# A nanobody on a phage connector protein: what the side chains do

Our target today is a phage head-tail connector protein from Bacillaceae, and the sequence we use may be just one domain of it. In tailed phages, connector proteins help join the DNA-filled head to the tail.

Target sequence: MALVEDVATIGQIDKLKYAEYLSVMVPLLLEFAEDKCNNKFDGVDENGNLEPPTGVKVFIAESIKHNLSAQGITSRSMGSVSYSYDTDLPEKIVKHLKPYKKLRW

The binder is a nanobody, a single antibody domain that reaches its target mainly through three loops, CDR1, CDR2 and CDR3. Here is the one we start from.

Starting binder: QVQLQESGGGLVQAGGSLRLSCAASGTISRIFVMGWYRQAPGKERELVASIASNGGTNYADSVKGRFTISRDNAKNTVYLQMNSLKPEDTAVYYCAVFLLERGPPVSLYLYWGQGTQVTVSS

Predicted starting complex, target first:
């Protein structure tokens, strides 16, 4: 399954209602997880779809749920819309990344 | 700041194929996600497909297996290959891009193209 579908399932997120939001936030939070872990999550399944570790998927799903409770989503034809993303996440969410952190030397 | 040029729409018979293209110009160094949306008369605009800078894709259920999104980062161009077209695929197709500005806070800006008509006759 595609990563967006996995994340939506894990987080019980309505993928039809939030399709636009998921299309940008899933890859963004994957990059955040890679930076936080000093790691790369570029593994793929047998169909070539991105398949990061389950704990990384849980982190992404919980981060989206957390941020959805805090903001509305807007879009405009022929213009721009902005989203702000707060990277100060609760420890209960960030803890899912602990097994995947690599040491910096 | 971003200009989008769509092409490839038109009239096609059911079962046929079309390839849509969308080239981005202007302030393009921060393009993060590119995608296609469509709007049929009397309906809301819906996601068709999107592709992130790392190659990750997302498809609407109604087009999976028939449509393929791809991007050429060197040309800042996104493509939608539409195969096995059905009359219900008839819509105006819009290119969209999200620009990412990294900083506190992280900001995303959405830009839309003007749209290209796709008409699938039975």

Residues are counted straight along each chain, not by an antibody numbering scheme. Everything you hear about structure or binding here is computed; nothing has been measured.

Now the site. On the target, helices supply a nonpolar patch, Val24, Pro27 and Leu28, with acidic Glu20 and Glu31 close by. Beside it runs a strand, Val81 to Tyr85. In the starting model, binder Phe32 in CDR1 covers Pro27, Leu28 and Glu31. Phe98 in CDR3 sits against Glu20, Val24 and Tyr83. Further along CDR3, Val106, Leu108 and Leu110 pair backbone to backbone with the target strand. CDR2 lies over the helices more lightly. At the edge, binder Asp61 and Lys64 form salt bridges with target Lys15 and Glu5.

Each trial edits the best design so far, which I call the template. As each edit comes up, try guessing its outcome before I give it.

## Trial 1: Val106 to Tyr

Val106 to Tyr, and its consequence for complex formation with the target: a predicted loss. The template stays as it is.

Val106 is in CDR3. In the template its side chain rests on target Leu28, while its backbone hydrogen-bonds with the backbone of Tyr85. With Tyr here, the model can't place the new side chain with any confidence. My inference is about size: Tyr is much bulkier than Val, and a spot that holds a small nonpolar side chain may not have room for it.

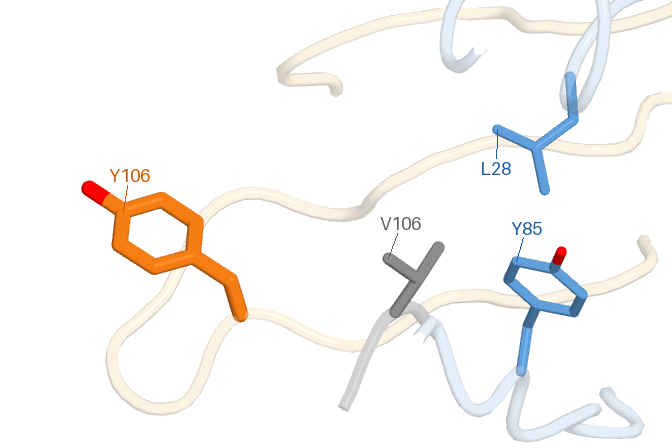
Val106 to Tyr, with the variant laid onto the earlier design's pose: old side chain gray, new one orange, target residues Leu28 and Tyr85 blue. Throughout, dashed lines are the polar contacts of just the one model drawn; the text goes by what most predictions agree on, which may be fewer bonds.

## Trial 2: Phe32 to Glu

Assessed with Phe32 to Glu, the binder is predicted to underperform the template, so Phe32 stays.

Phe32 is the CDR1 side chain lying over target Pro27, Leu28 and Glu31. Glu loses a confident position there. The likely reason is charge: an acidic group gains little from Pro27 and Leu28, and it comes near an acidic target residue, Glu31.

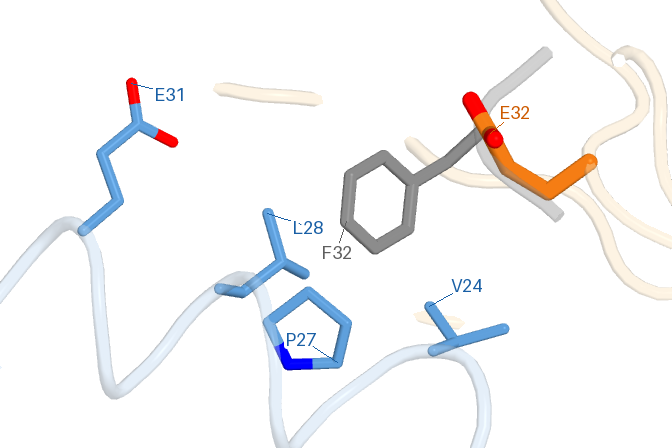
Phe32 to Glu, shown with target residues Val24, Pro27, Leu28 and Glu31.

## Trial 3: Asn54 to Leu

Carrying Asn54 to Leu, the nanobody is probably a weaker binder than the template, by the model's estimate. The edit is not kept.

Asn54 is in CDR2, and in this template it only grazes target Leu30 and Leu50. You might expect Leu to enjoy that company. Yet the model finds no settled place for it, and so slight a starting contact doesn't explain the loss. Let's leave it as an open question.

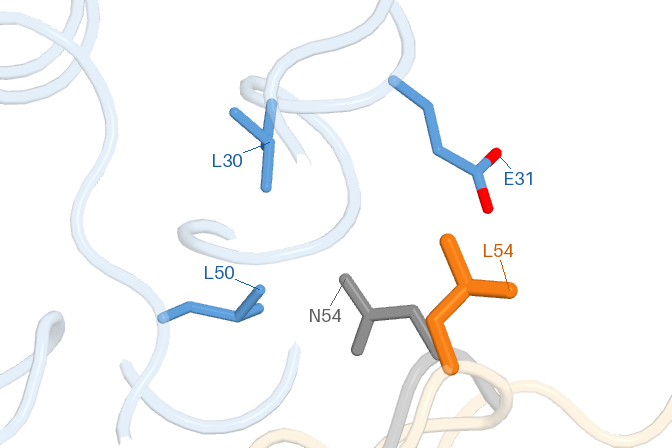
Asn54 to Leu, with the variant laid onto the earlier design's pose, near target residues Leu30, Glu31 and Leu50.

## Trial 4: Phe32 to Gly with Phe98 to Leu

Two edits arrive together here, one in CDR1 and one in CDR3. Predicted binding affinity following the pair turns out lower, and the template keeps both Phe residues.

Before the change, Phe32 covers Pro27, Leu28 and Glu31, and Phe98 covers Glu20, Val24 and Tyr83. Afterwards neither position has a reliable placement. Gly has no side chain to offer, and Leu is nonpolar but lacks an aromatic ring, so the pair probably gives up contact surface. How the loss divides between them, this trial can't say.

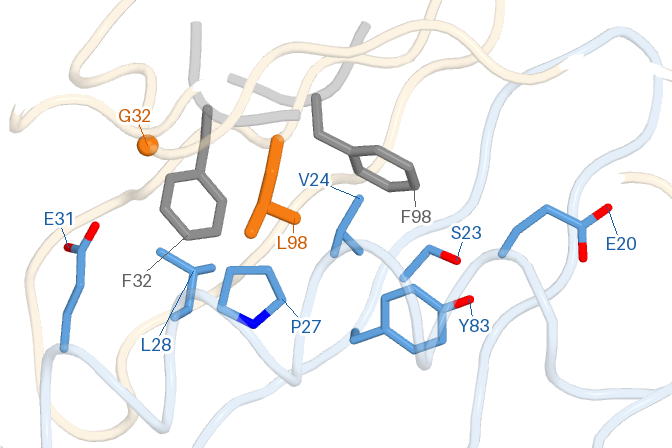
Phe32 to Gly and Phe98 to Leu, shown with target residues Glu20, Ser23, Val24, Pro27, Leu28, Glu31 and Tyr83.

## Trial 5: Leu110 to Phe

The Leu110 to Phe variant is predicted to bind the target worse. Leu110 remains in the template.

Leu110 is late in CDR3. It touches target Val81 with its side chain and hydrogen-bonds with that residue through the backbone. Phe is nonpolar too, so polarity isn't the issue. Its larger, flat ring may simply fit less well beside Val81, and the model gives it no firm position.

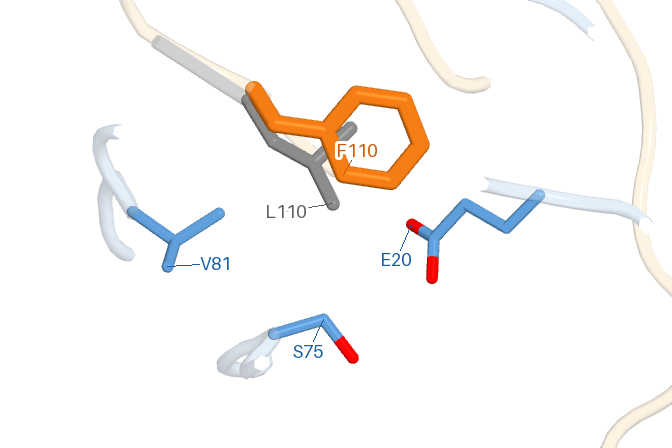
Leu110 to Phe, with the variant laid onto the earlier design's pose, near target residues Glu20, Ser75 and Val81.

## Trial 6: Asn58 to Arg

Asn58 to Arg is worth a look, because the model expects it to impair binding to the target. The template is unchanged.

Asn58, in CDR2, sits against target Val4. Arg is longer and carries a positive charge, and its position can't be modelled with confidence. A plausible reading is that the charge finds too little reward next to a nonpolar residue such as Val4.

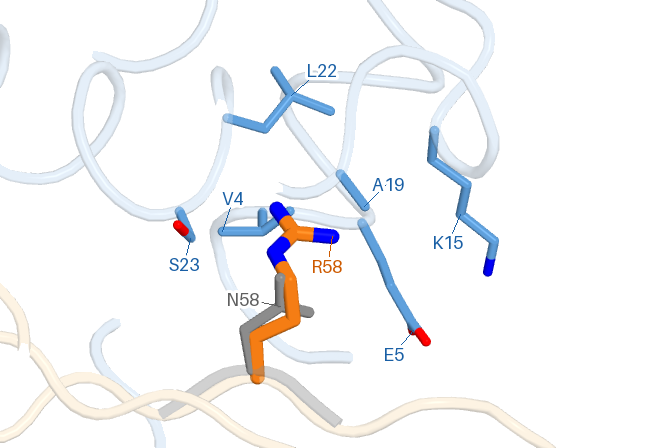
Asn58 to Arg, with the variant laid onto the earlier design's pose, near target residues Val4, Glu5, Lys15, Ala19, Leu22 and Ser23.

## Trial 7: Ala52 to Gly

Ala52 to Gly, and its consequence for complex formation: again a predicted loss. Ala52 stays.

This is the smallest edit so far, the removal of one methyl group. In the template that methyl, in CDR2, rests on target Pro27. Gly can't make the contact, and it also makes a loop more flexible. Either could plausibly contribute to the loss.

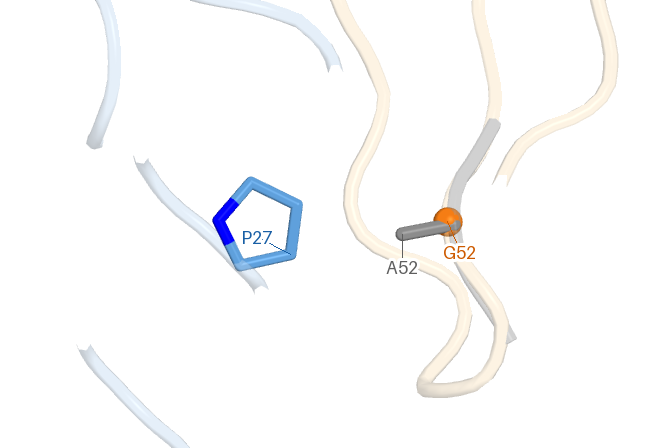
Ala52 to Gly, with the variant laid onto the earlier design's pose, beside target residue Pro27.

## Trial 8: Phe98 to Lys

Assessed with Phe98 to Lys, the binder is predicted to underperform the template, and the edit is dropped.

This one is a fair puzzle. Phe98 touches Glu20, an acidic target residue, so a Lys might look attractive. But Phe98 also lies against Val24 and Tyr83, and Lys has no confident placement among them. I infer that a possible attraction to Glu20 doesn't repay the lost aromatic, nonpolar surface.

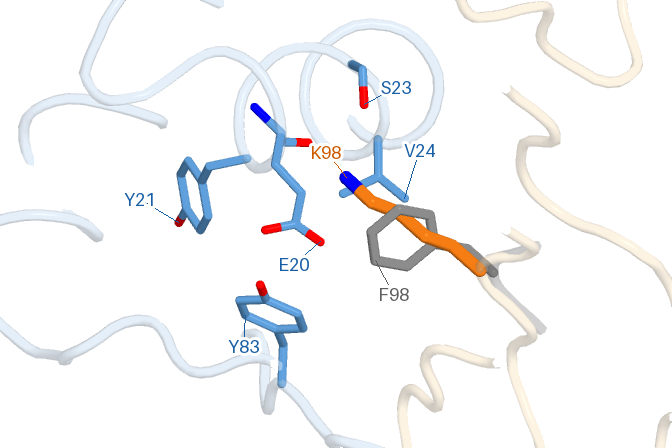
Phe98 to Lys, with the variant laid onto the earlier design's pose, near target residues Glu20, Tyr21, Ser23, Val24 and Tyr83.

## Trial 9: Leu110 to Val

Carrying Leu110 to Val, the nanobody is probably a weaker binder than the template, again as computed. Leu110 stays put.

We return to the CDR3 residue beside target Val81, this time with a smaller side chain. Val keeps the nonpolar character but is shorter than Leu, so it may reach Val81 less well. The model doesn't settle on a position for it, so hold that reason loosely.

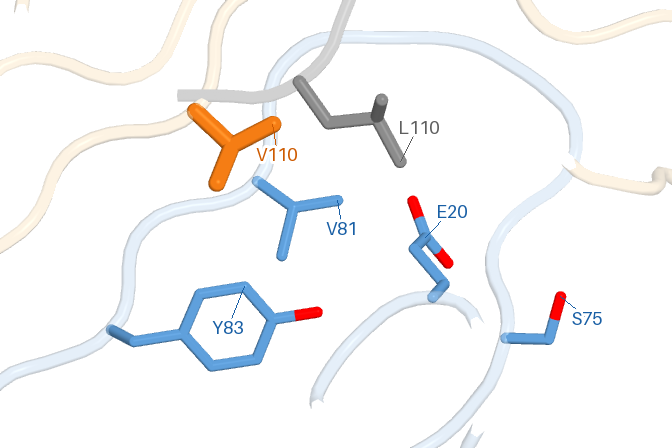
Leu110 to Val, shown with target residues Glu20, Ser75, Val81 and Tyr83.

## Trial 10: Phe98 to Tyr

Predicted binding affinity following Phe98 to Tyr turns out higher. The edit is carried forward, and the template now has Tyr98.

Tyr keeps the aromatic ring, and in the model it keeps all three of the old contacts, with Glu20, Val24 and Tyr83. It also adds a hydrogen bond to Glu20. The inference is simple: the ring preserves the nonpolar contact, while the added hydroxyl suits a polar neighbour.

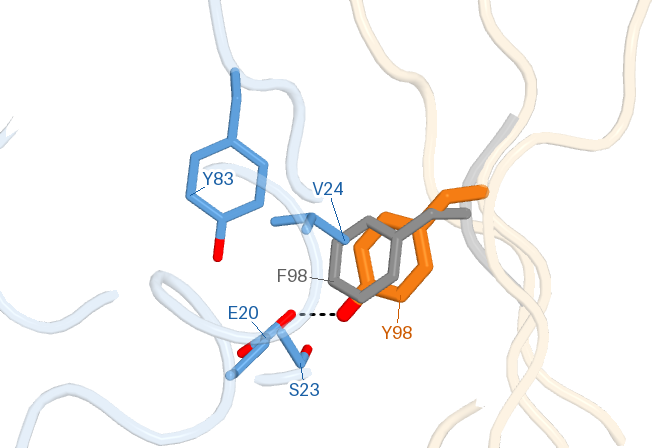
Phe98 to Tyr, shown with target residues Glu20, Ser23, Val24 and Tyr83.

## Trial 11: Gly56 to Ala

The Gly56 to Ala variant is predicted to bind the target better. It becomes the new template, carrying Ala56 along with Tyr98.

Gly56 is in CDR2 and hardly meets the target, with only a passing touch at Leu50. Ala56 settles against Pro27. Its neighbours change too: Asn54 now hydrogen-bonds to the backbone of Pro27, and Asn58 to the backbone of Ala19, with added contact to Ser23. The extra methyl offers a little nonpolar surface, and Ala is less flexible than Gly, which may help the loop hold this arrangement.

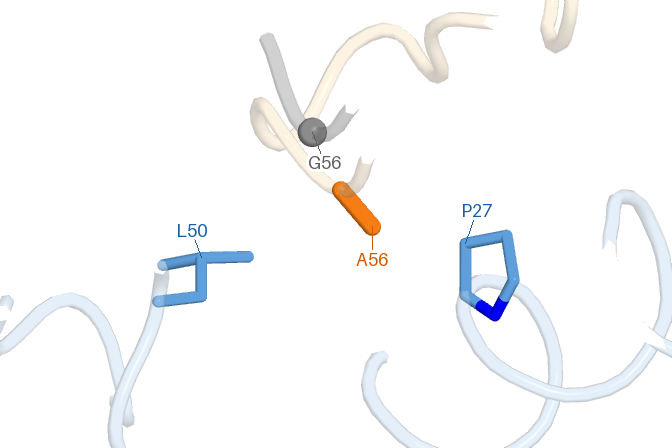
Gly56 to Ala, shown with target residues Pro27 and Leu50.

## Trial 12: Asn54 to Asp

Asn54 to Asp is worth a look, because it is predicted to impair binding badly, a large drop. The template keeps Asn54.

In the current template, Asn54 makes that hydrogen bond to the backbone of Pro27. Asp is almost the same size, but it is negatively charged, and the model no longer places it confidently. Since size hardly changes, charge is the natural suspect, with acidic Glu31 in the same region of the target.

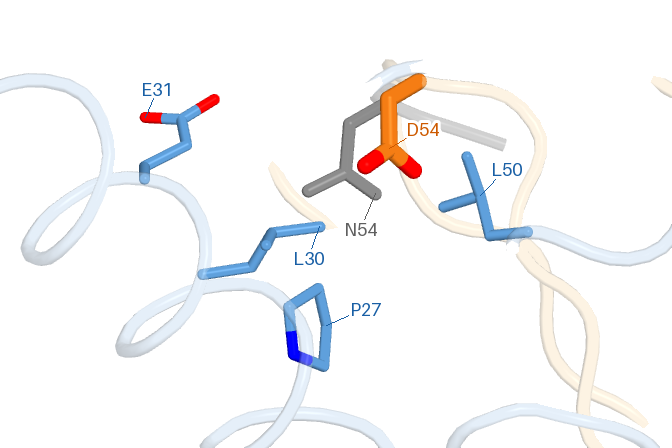
Asn54 to Asp, with the variant laid onto the earlier design's pose, near target residues Pro27, Leu30, Glu31 and Leu50.

## Trial 13: Asn58 to Tyr with Tyr98 to Phe

Another pair: a new aromatic residue in CDR2, and a return to the original Phe in CDR3. Their joint consequence for complex formation is a predicted gain. Both are carried forward, so the template now has Ala56, Tyr58 and Phe98.

Tyr58 lies against Ala19 and Ser23, giving up Asn58's contact with Val4 and its hydrogen bond to the backbone of Ala19. Phe98 keeps its three contacts but loses the bond to Glu20, which binder Tyr37 now makes instead. Elsewhere, Phe32 no longer touches Glu31, and Leu110 keeps only its backbone bond with Val81. Tyr58's broad ring may add useful surface, but the edits came together, so neither can claim the gain.

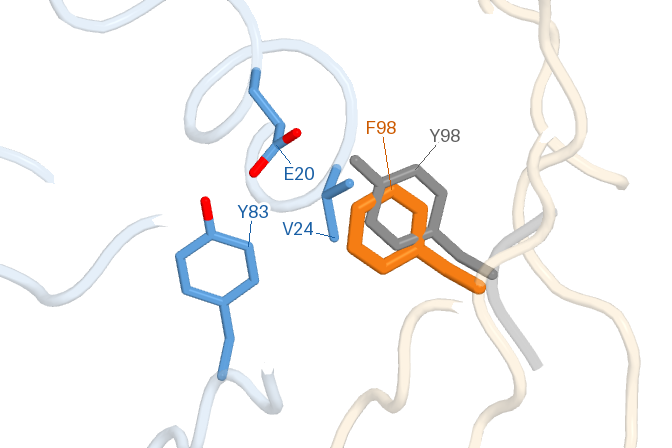
Tyr98 to Phe, from the paired edit, shown with target residues Glu20, Val24 and Tyr83.

## Trial 14: Phe32 to Tyr

Assessed with Phe32 to Tyr, the binder is predicted to fall far short of the template. Phe32 stays.

The two side chains differ by one hydroxyl group. Phe32 now rests on Pro27 and Leu28, both nonpolar, and Tyr finds no confident position there. Probably the polar hydroxyl is poorly suited to this patch, though the size of the drop is more than the contacts alone explain.

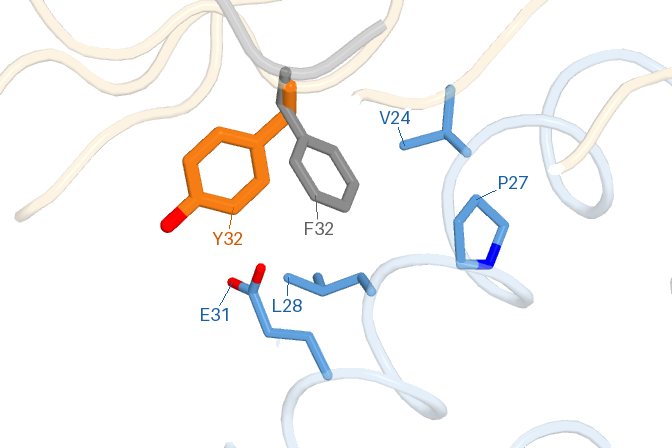
Phe32 to Tyr, with the variant laid onto the earlier design's pose, near target residues Val24, Pro27, Leu28 and Glu31.

## Trial 15: Val33 to Leu

Carrying Val33 to Leu, the nanobody is probably a weaker binder than the template, in the model's view. Val33 is retained.

Val33 sits next to Phe32 in CDR1 and touches target Val24. Leu33 touches Val24 as well, and this time the new side chain is placed. So the listed contact survives while the prediction worsens, and the contacts don't tell us why.

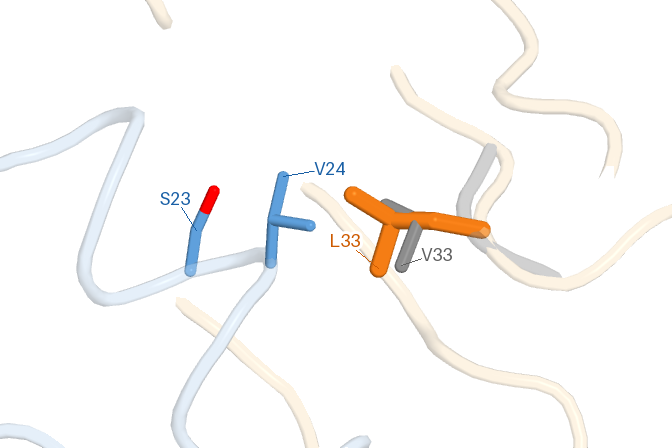
Val33 to Leu, shown with target residues Ser23 and Val24.

## Trial 16: Phe32 to His

Predicted binding affinity following Phe32 to His turns out much lower. The template is unchanged.

His still has an aromatic ring, but a smaller and more polar one. Over Pro27 and Leu28 it gets no dependable placement. The simplest inference is that this patch favors a nonpolar ring, and that being aromatic isn't enough.

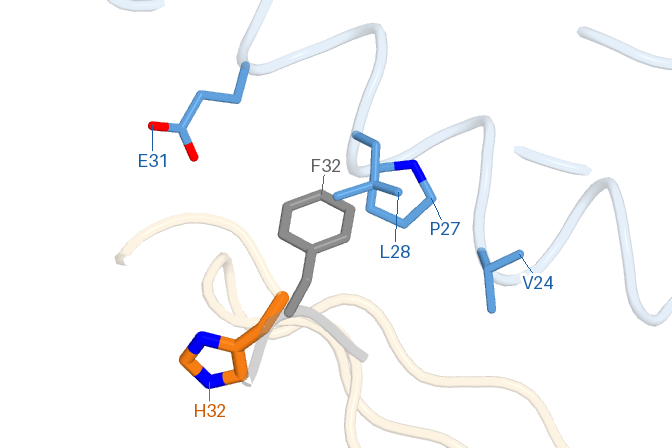
Phe32 to His, shown with target residues Val24, Pro27, Leu28 and Glu31.

## Trial 17: Ser50 to Pro with Tyr58 to Pro

Two prolines go into CDR2 at once. The double variant is predicted to bind the target far worse, and neither edit is kept.

Ser50 makes only a fleeting contact with target Ser23, while Tyr58 lies on Ala19 and Ser23. Neither Pro is placed with confidence. Pro stiffens the backbone and can't replace Tyr's aromatic ring, so both shape and contact may suffer. The trial doesn't separate the two.

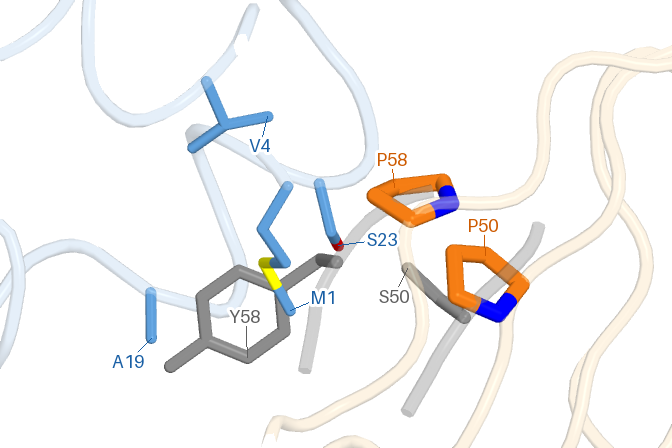
Ser50 to Pro and Tyr58 to Pro, shown with target residues Met1, Val4, Ala19 and Ser23.

## Where the design ends up

The best design overall is the template from Trial 13. It differs from the starting binder at just two positions, Ala56 and Tyr58, both in CDR2, and its predicted binding is far better than the start's. Its modelled interface is confident.

Final binder: QVQLQESGGGLVQAGGSLRLSCAASGTISRIFVMGWYRQAPGKERELVASIASNGATYYADSVKGRFTISRDNAKNTVYLQMNSLKPEDTAVYYCAVFLLERGPPVSLYLYWGQGTQVTVSS

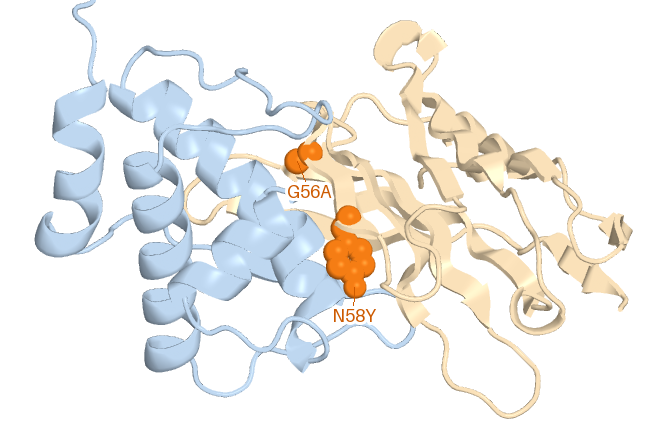
The whole final complex, with the target pale blue, the binder pale orange, and the side chains that differ from the start as orange spheres.

## What this target wants from a binder

Start with the nonpolar patch at Pro27 and Leu28. The predictions favor Phe at binder position 32: Glu, Tyr and His all do worse there, and Gly does worse as part of a pair. Avoid charge and added polarity.

Around Glu20, Val24 and Tyr83, they favor an aromatic side chain at position 98. Tyr improves on Phe in one template, yet Phe returns in a winning pair, so the choice between them stays open. Lys is disfavored, and Leu is doubtful, having been tried only alongside another edit.

In CDR2, small nonpolar side chains suit Pro27: keep Ala52, and prefer Ala56 to Gly. Keep Asn54, since both Leu and Asp lose. At position 58, Tyr over Ala19 and Ser23 looks promising, though its gain came in a pair. Arg is disfavored there, and Pro failed in company.

Along the target strand, keep Val106 and Leu110; bulkier Tyr at 106, and either Phe or Val at 110, are predicted to weaken binding. Keep Val33 too, even though the contacts don't say why.

Finally, the model pairs charges around the rim: binder Arg30 and Arg102 with Glu31, Lys64 with Glu5, and Asp61 with Lys15. None of these was tested by an edit, so preserving them is a sensible precaution, not a demonstrated rule.